# A nanobody interface on an MGMT family protein

The target is an MGMT family protein from a Bryobacteraceae bacterium, and the sequence used may represent one domain.

Target sequence: MKLEEFRAIVRCIERGQVMTYAQVAAAAGYPTGARQVVWSLKACPPDVPWHRVVGKGLEVRLSGLPGLEQITRLELEGWRVRGRKLVRLEEESQSQLKAPRTTRRKNAAKTW

Starting nanobody (VHH): EVQLVESGGGLVQAGGSLRLSCVASGIYYPRFAMAWYRQPPGNERDWVATIVRPLERYADSVKGRFTVSRDNAKNTLYLQMNSLEPEDTATYYCWDIQTEIWGQGTLVTVSS

A model of the two together, with the target as the first chain:
């Protein structure tokens, strides 16, 4: 059984990052094992950041109180959840930075 | 969009070594999860190795002979293959797990 192998991959997901269930399975060498990843995260040890594993399209698949907990933890780590889909605040800033980024790059680095 | 280009394949005698490279381009972040897969002639793609820093995982058939690594400054994934055997003959693919993009592959032929 690959439960501990999936959990080992999940432990490598850093704060502010996520992987999908399918991506965890593929990282373990079992690209069709997304369902087994779901099973591995049920009642997992507290050091396994299960909240950093989401569904395809960066969607929170858990419902009820576990889903609310996942959303809360992800938001504390820099994600915004719109509906059930994750959007990184950095990605929103990136799109807004495209126009003003070139005007600030040198002055911001040197003048302070 | 990520593009992956493998190189370093070729013909090598059994017992020999090769180092494969996979260069990632586009707006690719260096902390991505990457894997090597291989497809022997007439067979399915088989998992070889995965790197999700600091975790390195290997298929049993290559443990102790192959080493996966990466150079984040160059956005390059490596596969060092030592003690090559004819059974290692395959097209080797790199795979960016998070974008789910495959490279085009590089052929490794190990002759006895």
């Amino acid at each position: 059984m690959k439960l501990e192998e999936f959990r080992a991959i999940v432990r490598c997901i850093e704060r502010g990052q996520v992987m999908t269930y399918a991506q965890v399975a593929a990282a373990a060498g079992y690209p069709t094992g997304a369902r087994q990843v779901v099973w591995s995260l049920k009642a997992c040890p507290p050091d396994v950041p299960w909240h950093r594993v989401v569904g395809k399209g960066l969607e929170v698949r858990l419902s009820g109180l576990p889903g609310l907990e996942q959303i809360t933890r992800l938001e504390l780590e820099g994600w915004r959840v719109r509906g059930r889909k994750l959007v990184r605040l950095e990605e929103e800033s990136q799109s807004q930075l495209k126009a003003p980024r070139t005007t600030r790059r040198k002055n911001a680095a040197k003048t302070w | 969009e990520v593009q992956l280009v493998e190189s370093g394949g070729g013909l090598v005698q059994a017992g020999g070594s090769l180092r494969l490279s996979c260069v990632a381009s586009g707006i690719y972040y260096p902390r991505f999860a990457m894997a090597w897969y291989r497809q022997p002639p007439g067979n399915e793609r088989d998992w070889v190795a995965t790197i999700v820093r600091p975790l390195e995982r290997y298929a049993d058939s290559v443990k102790g002979r192959f080493t996966v690594s990466r150079d984040n400054a160059k956005n390059t994934l490596y596969l060092q293959m030592n003690s090559l055997e004819p059974e290692d003959t395959a097209t080797y693919y790199c795979w960016d797990i998070q974008t789910e993009i495959w490279g085009q592959g590089t052929l490794v032929t190990v002759s006895s």

The site combines helical target residues (A8, I9, C12, Q23, A26–A28) with loop residues (I13, E14, Q17–M19, G29, P31). Numbering is sequential along each chain and follows no antibody scheme. All structures and binding effects described here are computed, not measured.

Each step changes one binder residue in the reference, the best design so far. A change is carried forward only where stated.

## The loops facing target Q23 and C12

Step 1 makes Q98M in CDR3, where the glutamine hydrogen-bonds to the backbone of target V18 and, through its own backbone, to target Q23. Predicted affinity is about the same. In a shifted pose, methionine keeps the backbone bond and lies against target M19 and Q23, perhaps offsetting the lost bond to V18.

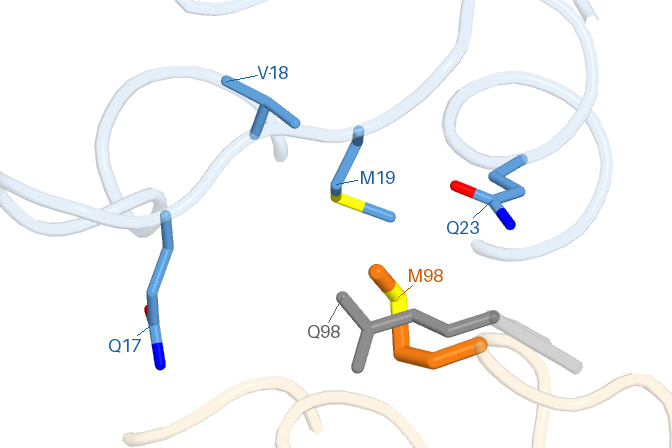
Q98M near target Q17, V18, M19 and Q23, with the old side chain in gray, the new one in orange and target residues in blue. Throughout, dashed lines are the polar contacts of just the one model drawn; a bond that most other predictions lack is treated as absent in the text.

Step 2 introduces V52I at a CDR2 valine resting on target C12. Predicted affinity is higher, and this design becomes the reference. The pose adjusts and isoleucine reaches target I9 as well as C12, suggesting that the extra carbon fills nonpolar space.

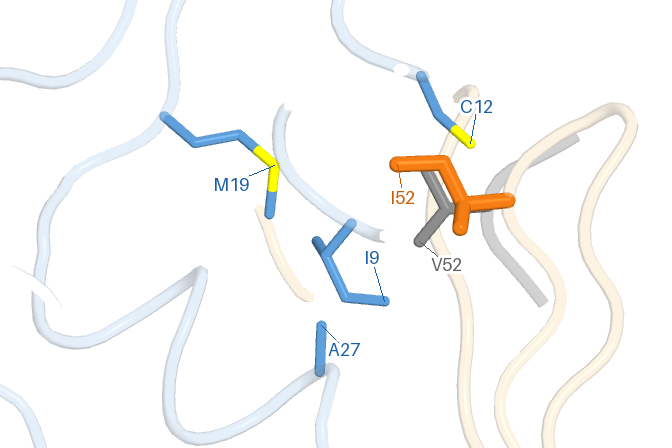
V52I near target I9, C12, M19 and A27.

Step 3 tests I97P. This CDR3 isoleucine lies against target Q23 and A27, and its backbone hydrogen-bonds to Q23. By the model, the variant is far less likely to bind. No reliable pose emerges. Proline lacks an amide hydrogen and restricts the backbone, so it may disturb both that bond and the loop's fit.

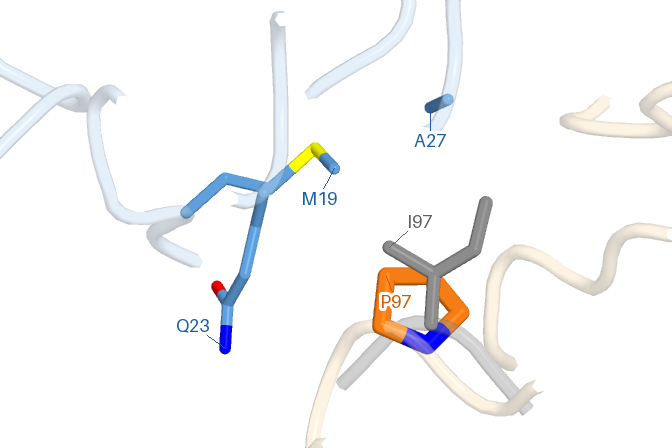
I97P near target M19, Q23 and A27.

## CDR2 along the target's E5–C12 stretch

In step 4, R57N replaces an arginine that leans on target E5 and forms a salt bridge with it. Predicted affinity is essentially unchanged. The pose moves and asparagine makes no lasting target contact, so the bridge seems to add little, as is common for charge pairs exposed to water.

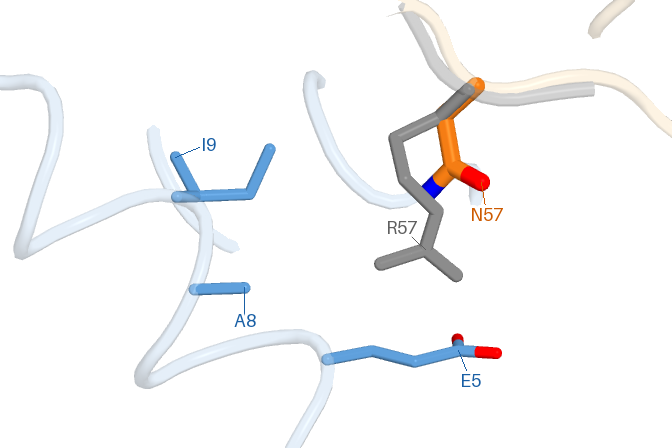
R57N near target E5, A8 and I9.

Step 5 makes L55K at a leucine nestled against target A8, I9 and C12. Predicted affinity is much lower. In the altered pose, lysine retains only C12, although binder R57 now meets I9. A charged chain probably suits this nonpolar patch poorly.

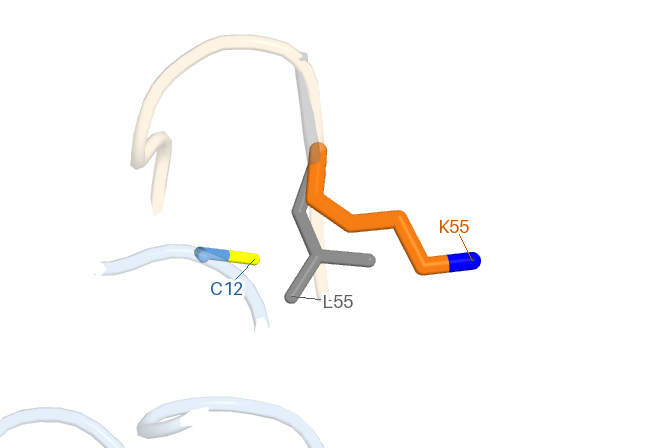
L55K beside target C12, with the old binder superposed on the new pose.

Step 6 tries L55R at the same leucine on target A8, I9 and C12. The model rates this design less likely to bind. Arginine also keeps only C12, with binder R57 again reaching I9. Lost nonpolar coverage is the likely cost, though the contacts do not explain why lysine costs more.

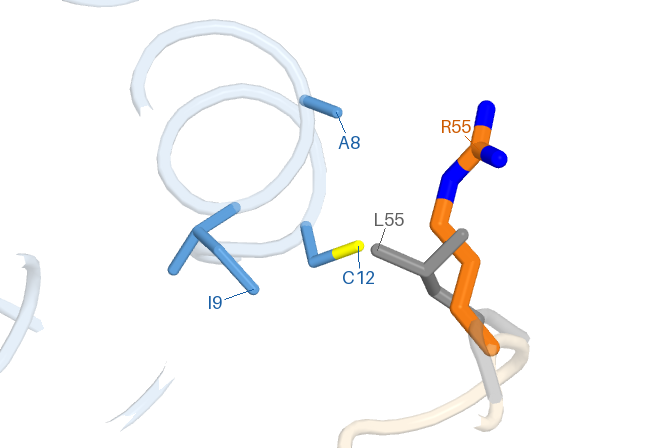
L55R near target A8, I9 and C12.

## The surface around target Q23, A26 and A27, and its neighbors

Step 7 reverses a CDR3 charge with E100R, where glutamate hydrogen-bonds to target Q23. The result is a far lower predicted affinity. The binder shifts and arginine only grazes Q23. Glutamate can accept a hydrogen bond from the glutamine amide, a role that arginine's side chain cannot readily take over.

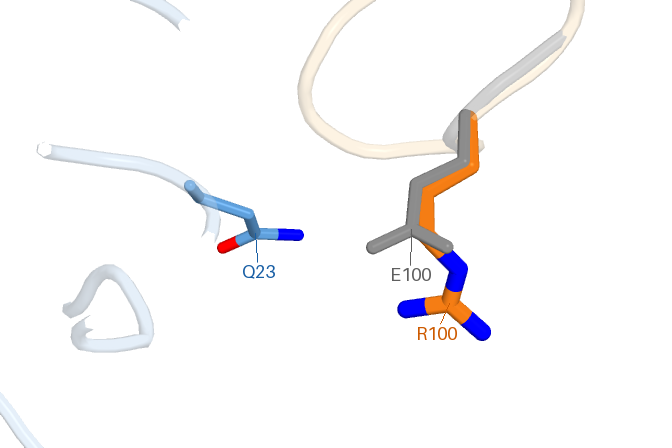
E100R beside target Q23, with the old binder superposed on the new pose.

Step 8 makes I52R at the isoleucine contacting target I9 and C12. Binding is much less likely, by the model. The complex cannot be placed with confidence, plausibly because a long, charged side chain does not fit this nonpolar space.

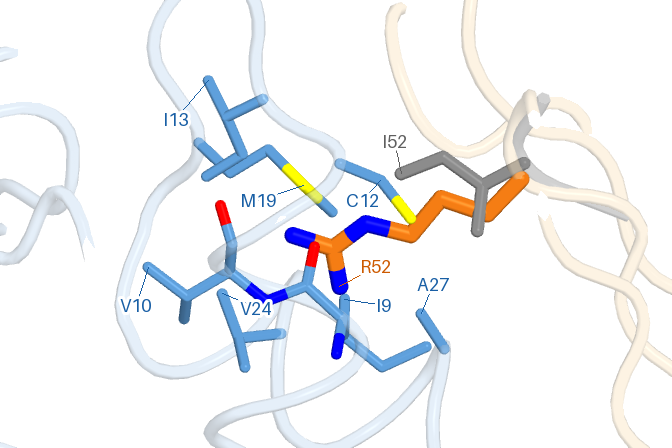
I52R near target I9, C12, I13, M19 and A27, with the variant superposed on the earlier design's pose.

In step 9, W95D replaces a CDR3 tryptophan that rests on target A26. Predicted affinity is lower. Aspartate has no consistent target partner. As the pose changes, binder L55 leaves I9 and binder I97 loses its bond to Q23, while binder W102 meets target R105. The large ring may help seat the whole binder.

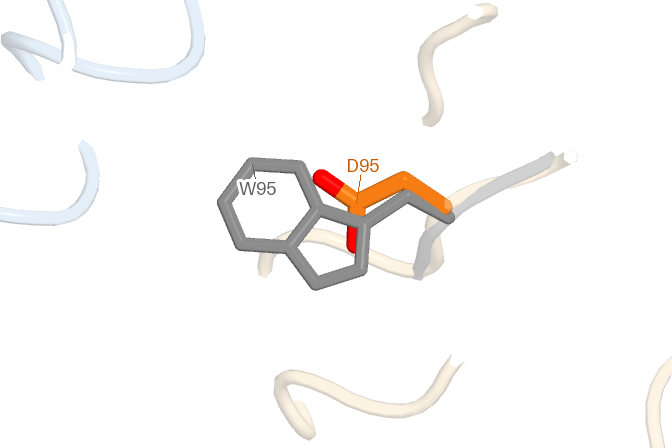
W95D, with the old binder superposed on the new pose and no target residue close enough to draw.

Step 10 makes T50S in CDR2, where threonine touches target A27 and hydrogen-bonds to its backbone. The variant is less likely to bind, by the model. Serine keeps both interactions in a shifted pose, so the contacts do not explain the loss. Threonine's methyl group may give a snugger fit.

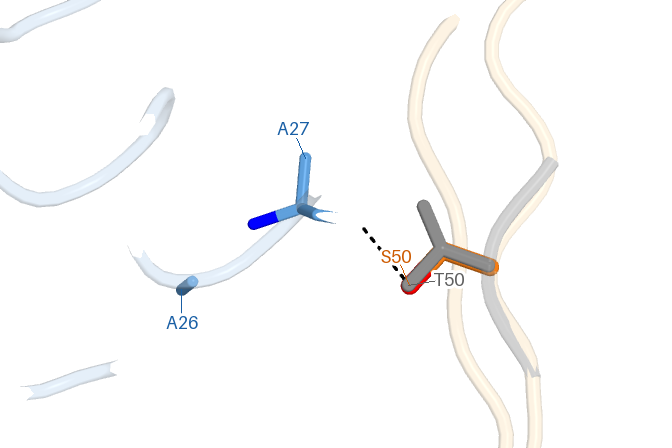
T50S near target A26 and A27, with the old binder superposed on the new pose.

Step 11 shortens the leucine covering target A8, I9 and C12 with L55A. Predicted affinity drops. The pose moves and alanine merely brushes C12. Together with the lysine and arginine variants, this suggests that the position needs both nonpolar character and reach.

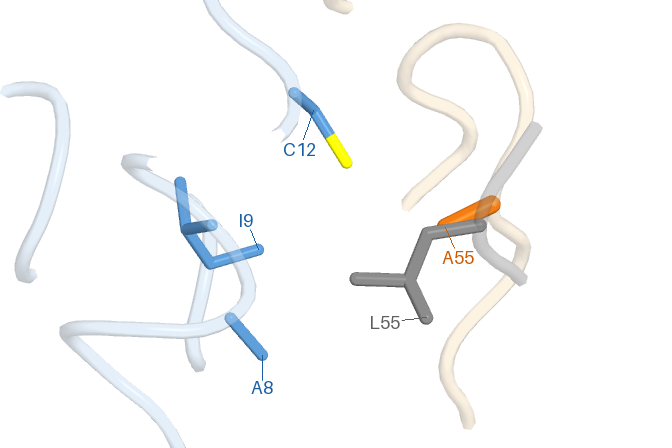
L55A near target A8, I9 and C12.

Step 12, W95G, removes the ring lying on target A26. By the model, binding is less likely. The binder repositions, and glycine holds no stable contact with the target. Since glycine and aspartate both lower the prediction, the missing ring is a likelier cause than charge.

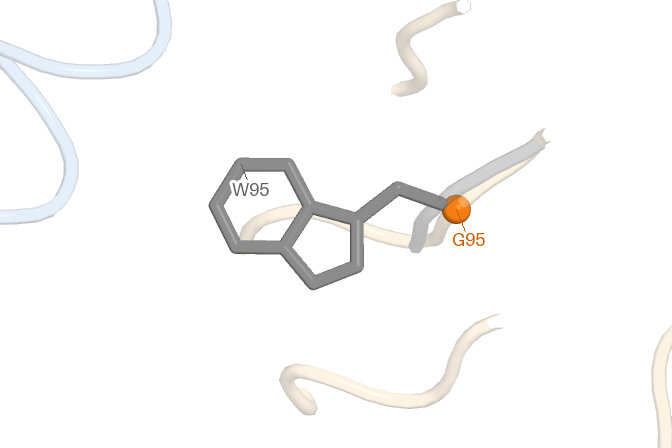
W95G, with the old binder superposed on the new pose and no target residue close enough to draw.

## Across the CDR2 and CDR3 face

Step 13 makes Q98S at the glutamine bonded to target V18 and Q23. Predicted affinity shows little change. The pose shifts, and serine keeps only the bond from its backbone to Q23, suggesting that the side-chain bond to V18 is dispensable.

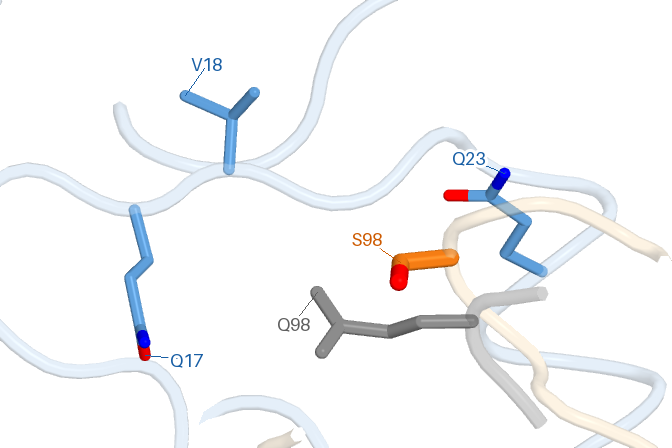
Q98S near target Q17, V18 and Q23.

Step 14 introduces I52S at the isoleucine against target I9 and C12. This design has lower predicted affinity. Serine only skims target I9 and A27. In the new pose, binder P54 meets C12 and binder L55 leaves A8. A small polar residue probably leaves the nonpolar space underfilled.

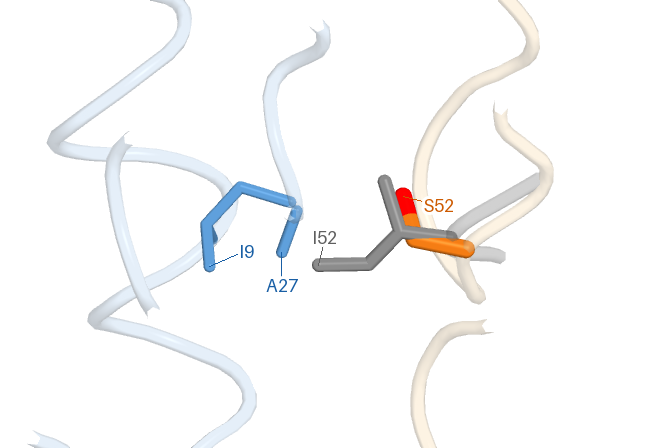
I52S near target I9 and A27, with the old binder superposed on the new pose.

In step 15, T50Y replaces the threonine that touches and hydrogen-bonds to target A27. The model finds binding far less likely. It yields no trustworthy pose, perhaps because a ring cannot fit where threonine approaches the target backbone so closely.

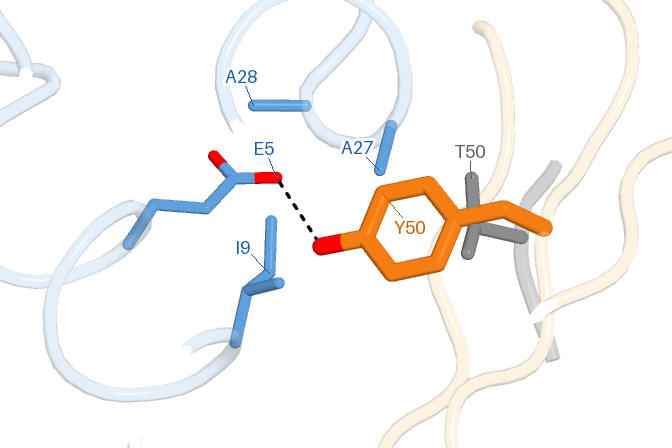
T50Y near target E5, I9, A27 and A28.

Step 16 makes I97Y at the isoleucine on target Q23 and A27. Predicted affinity falls sharply. Tyrosine keeps the backbone bond to Q23 and contacts target M19, A26 and A27, but the binder moves. Binder Y37 loses its hydrogen bond to the A26 backbone, W47 leaves A28 and W95 leaves A26. The ring appears to pry its neighbors off the target.

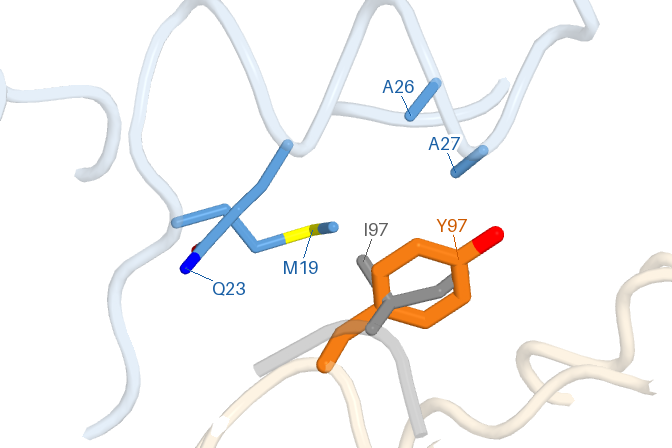
I97Y near target M19, Q23, A26 and A27.

Step 17 tests R53N in CDR2. This arginine forms a salt bridge with target E14 in the starting design, but only brushes target C12 in the reference. Predicted affinity is similar. Asparagine brushes C12 too, in a shifted pose, consistent with a peripheral position.

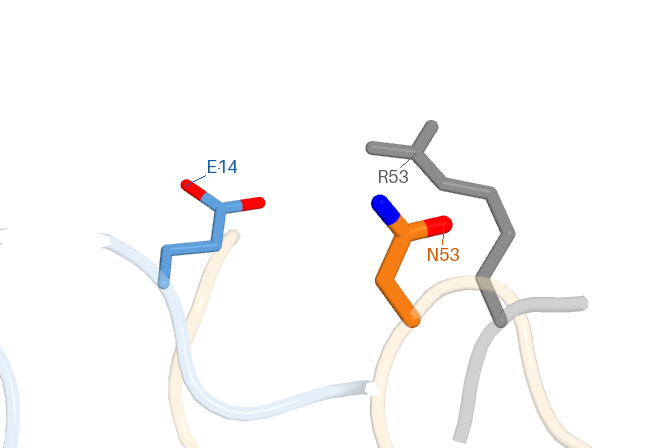
R53N beside target E14.

Step 18 makes R57I at the arginine paired with target E5. The design is more likely to bind, by the model, and becomes the reference. The pose shifts, and isoleucine gives up E5 to settle against target I9. Because removing the bridge with asparagine is neutral, the gain probably comes from the new nonpolar contact.

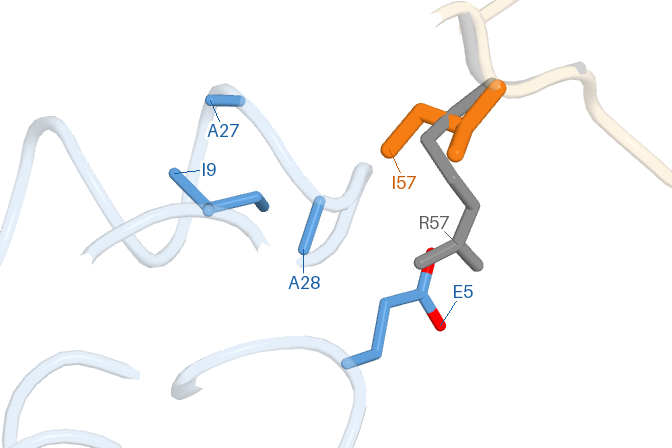
R57I near target E5, I9, A27 and A28, with the old binder superposed on the new pose.

Step 19 makes Q98N, shortening the glutamine bonded to target V18 and Q23. Predicted affinity stays roughly level. In a shifted pose, asparagine makes only glancing contact with Q23, and binder R53 loses the salt bridge it forms with target E14 in this reference. None of these interactions appears essential.

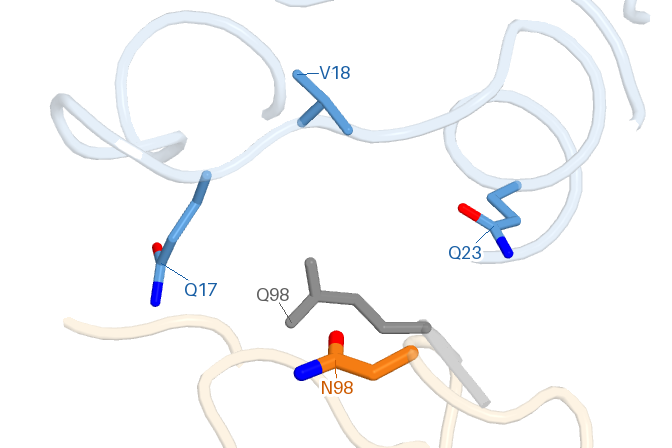
Q98N near target Q17, V18 and Q23.

## The resulting complex

The best design overall is V52I/R57I. Its predicted affinity is far higher than the starting nanobody's, and its modelled interface is moderately confident.

Final sequence: EVQLVESGGGLVQAGGSLRLSCVASGIYYPRFAMAWYRQPPGNERDWVATIIRPLEIYADSVKGRFTVSRDNAKNTLYLQMNSLEPEDTATYYCWDIQTEIWGQGTLVTVSS

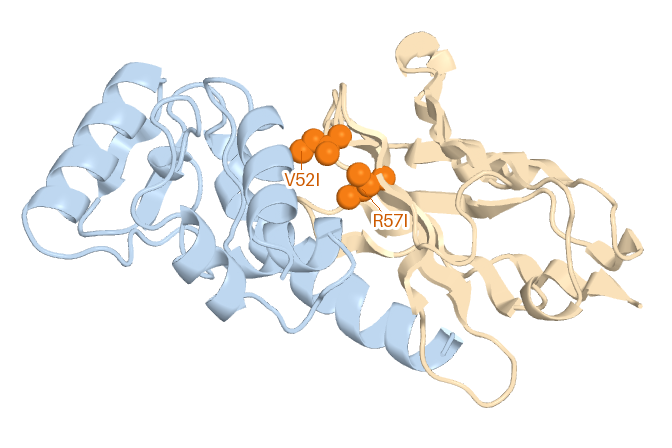
The whole final complex, with the target in pale blue, the binder in pale orange and the V52I/R57I side chains as orange spheres.

## What this target wants from a binder

The predictions favor branched, nonpolar CDR2 side chains over target A8, I9 and C12: isoleucine at binder positions 52 and 57, and leucine at 55. In the final model, I52 rests on C12, I57 on I9, and L55 spans the patch. Charged or very small residues at 52 and 55 are best avoided.

Around target Q23–A27, the predictions favor a close fit, with binder T50 at the A27 backbone, W95 on A26, I97 on Q23 and A27, and E100 bonded to Q23. They disfavor tyrosine at 50 or 97, serine at 50, proline at 97, loss of the ring at 95 and charge reversal at 100.

Binder F32 (on target I13, Q17 and M19), Y37 (at the A26 backbone) and W47 (on A28 and G29) also line the interface but remain untested. Positions 53 and 98 tolerate the changes tried, and the salt bridges to target E5 and E14 appear to matter less for predicted affinity than well-fitted nonpolar contact.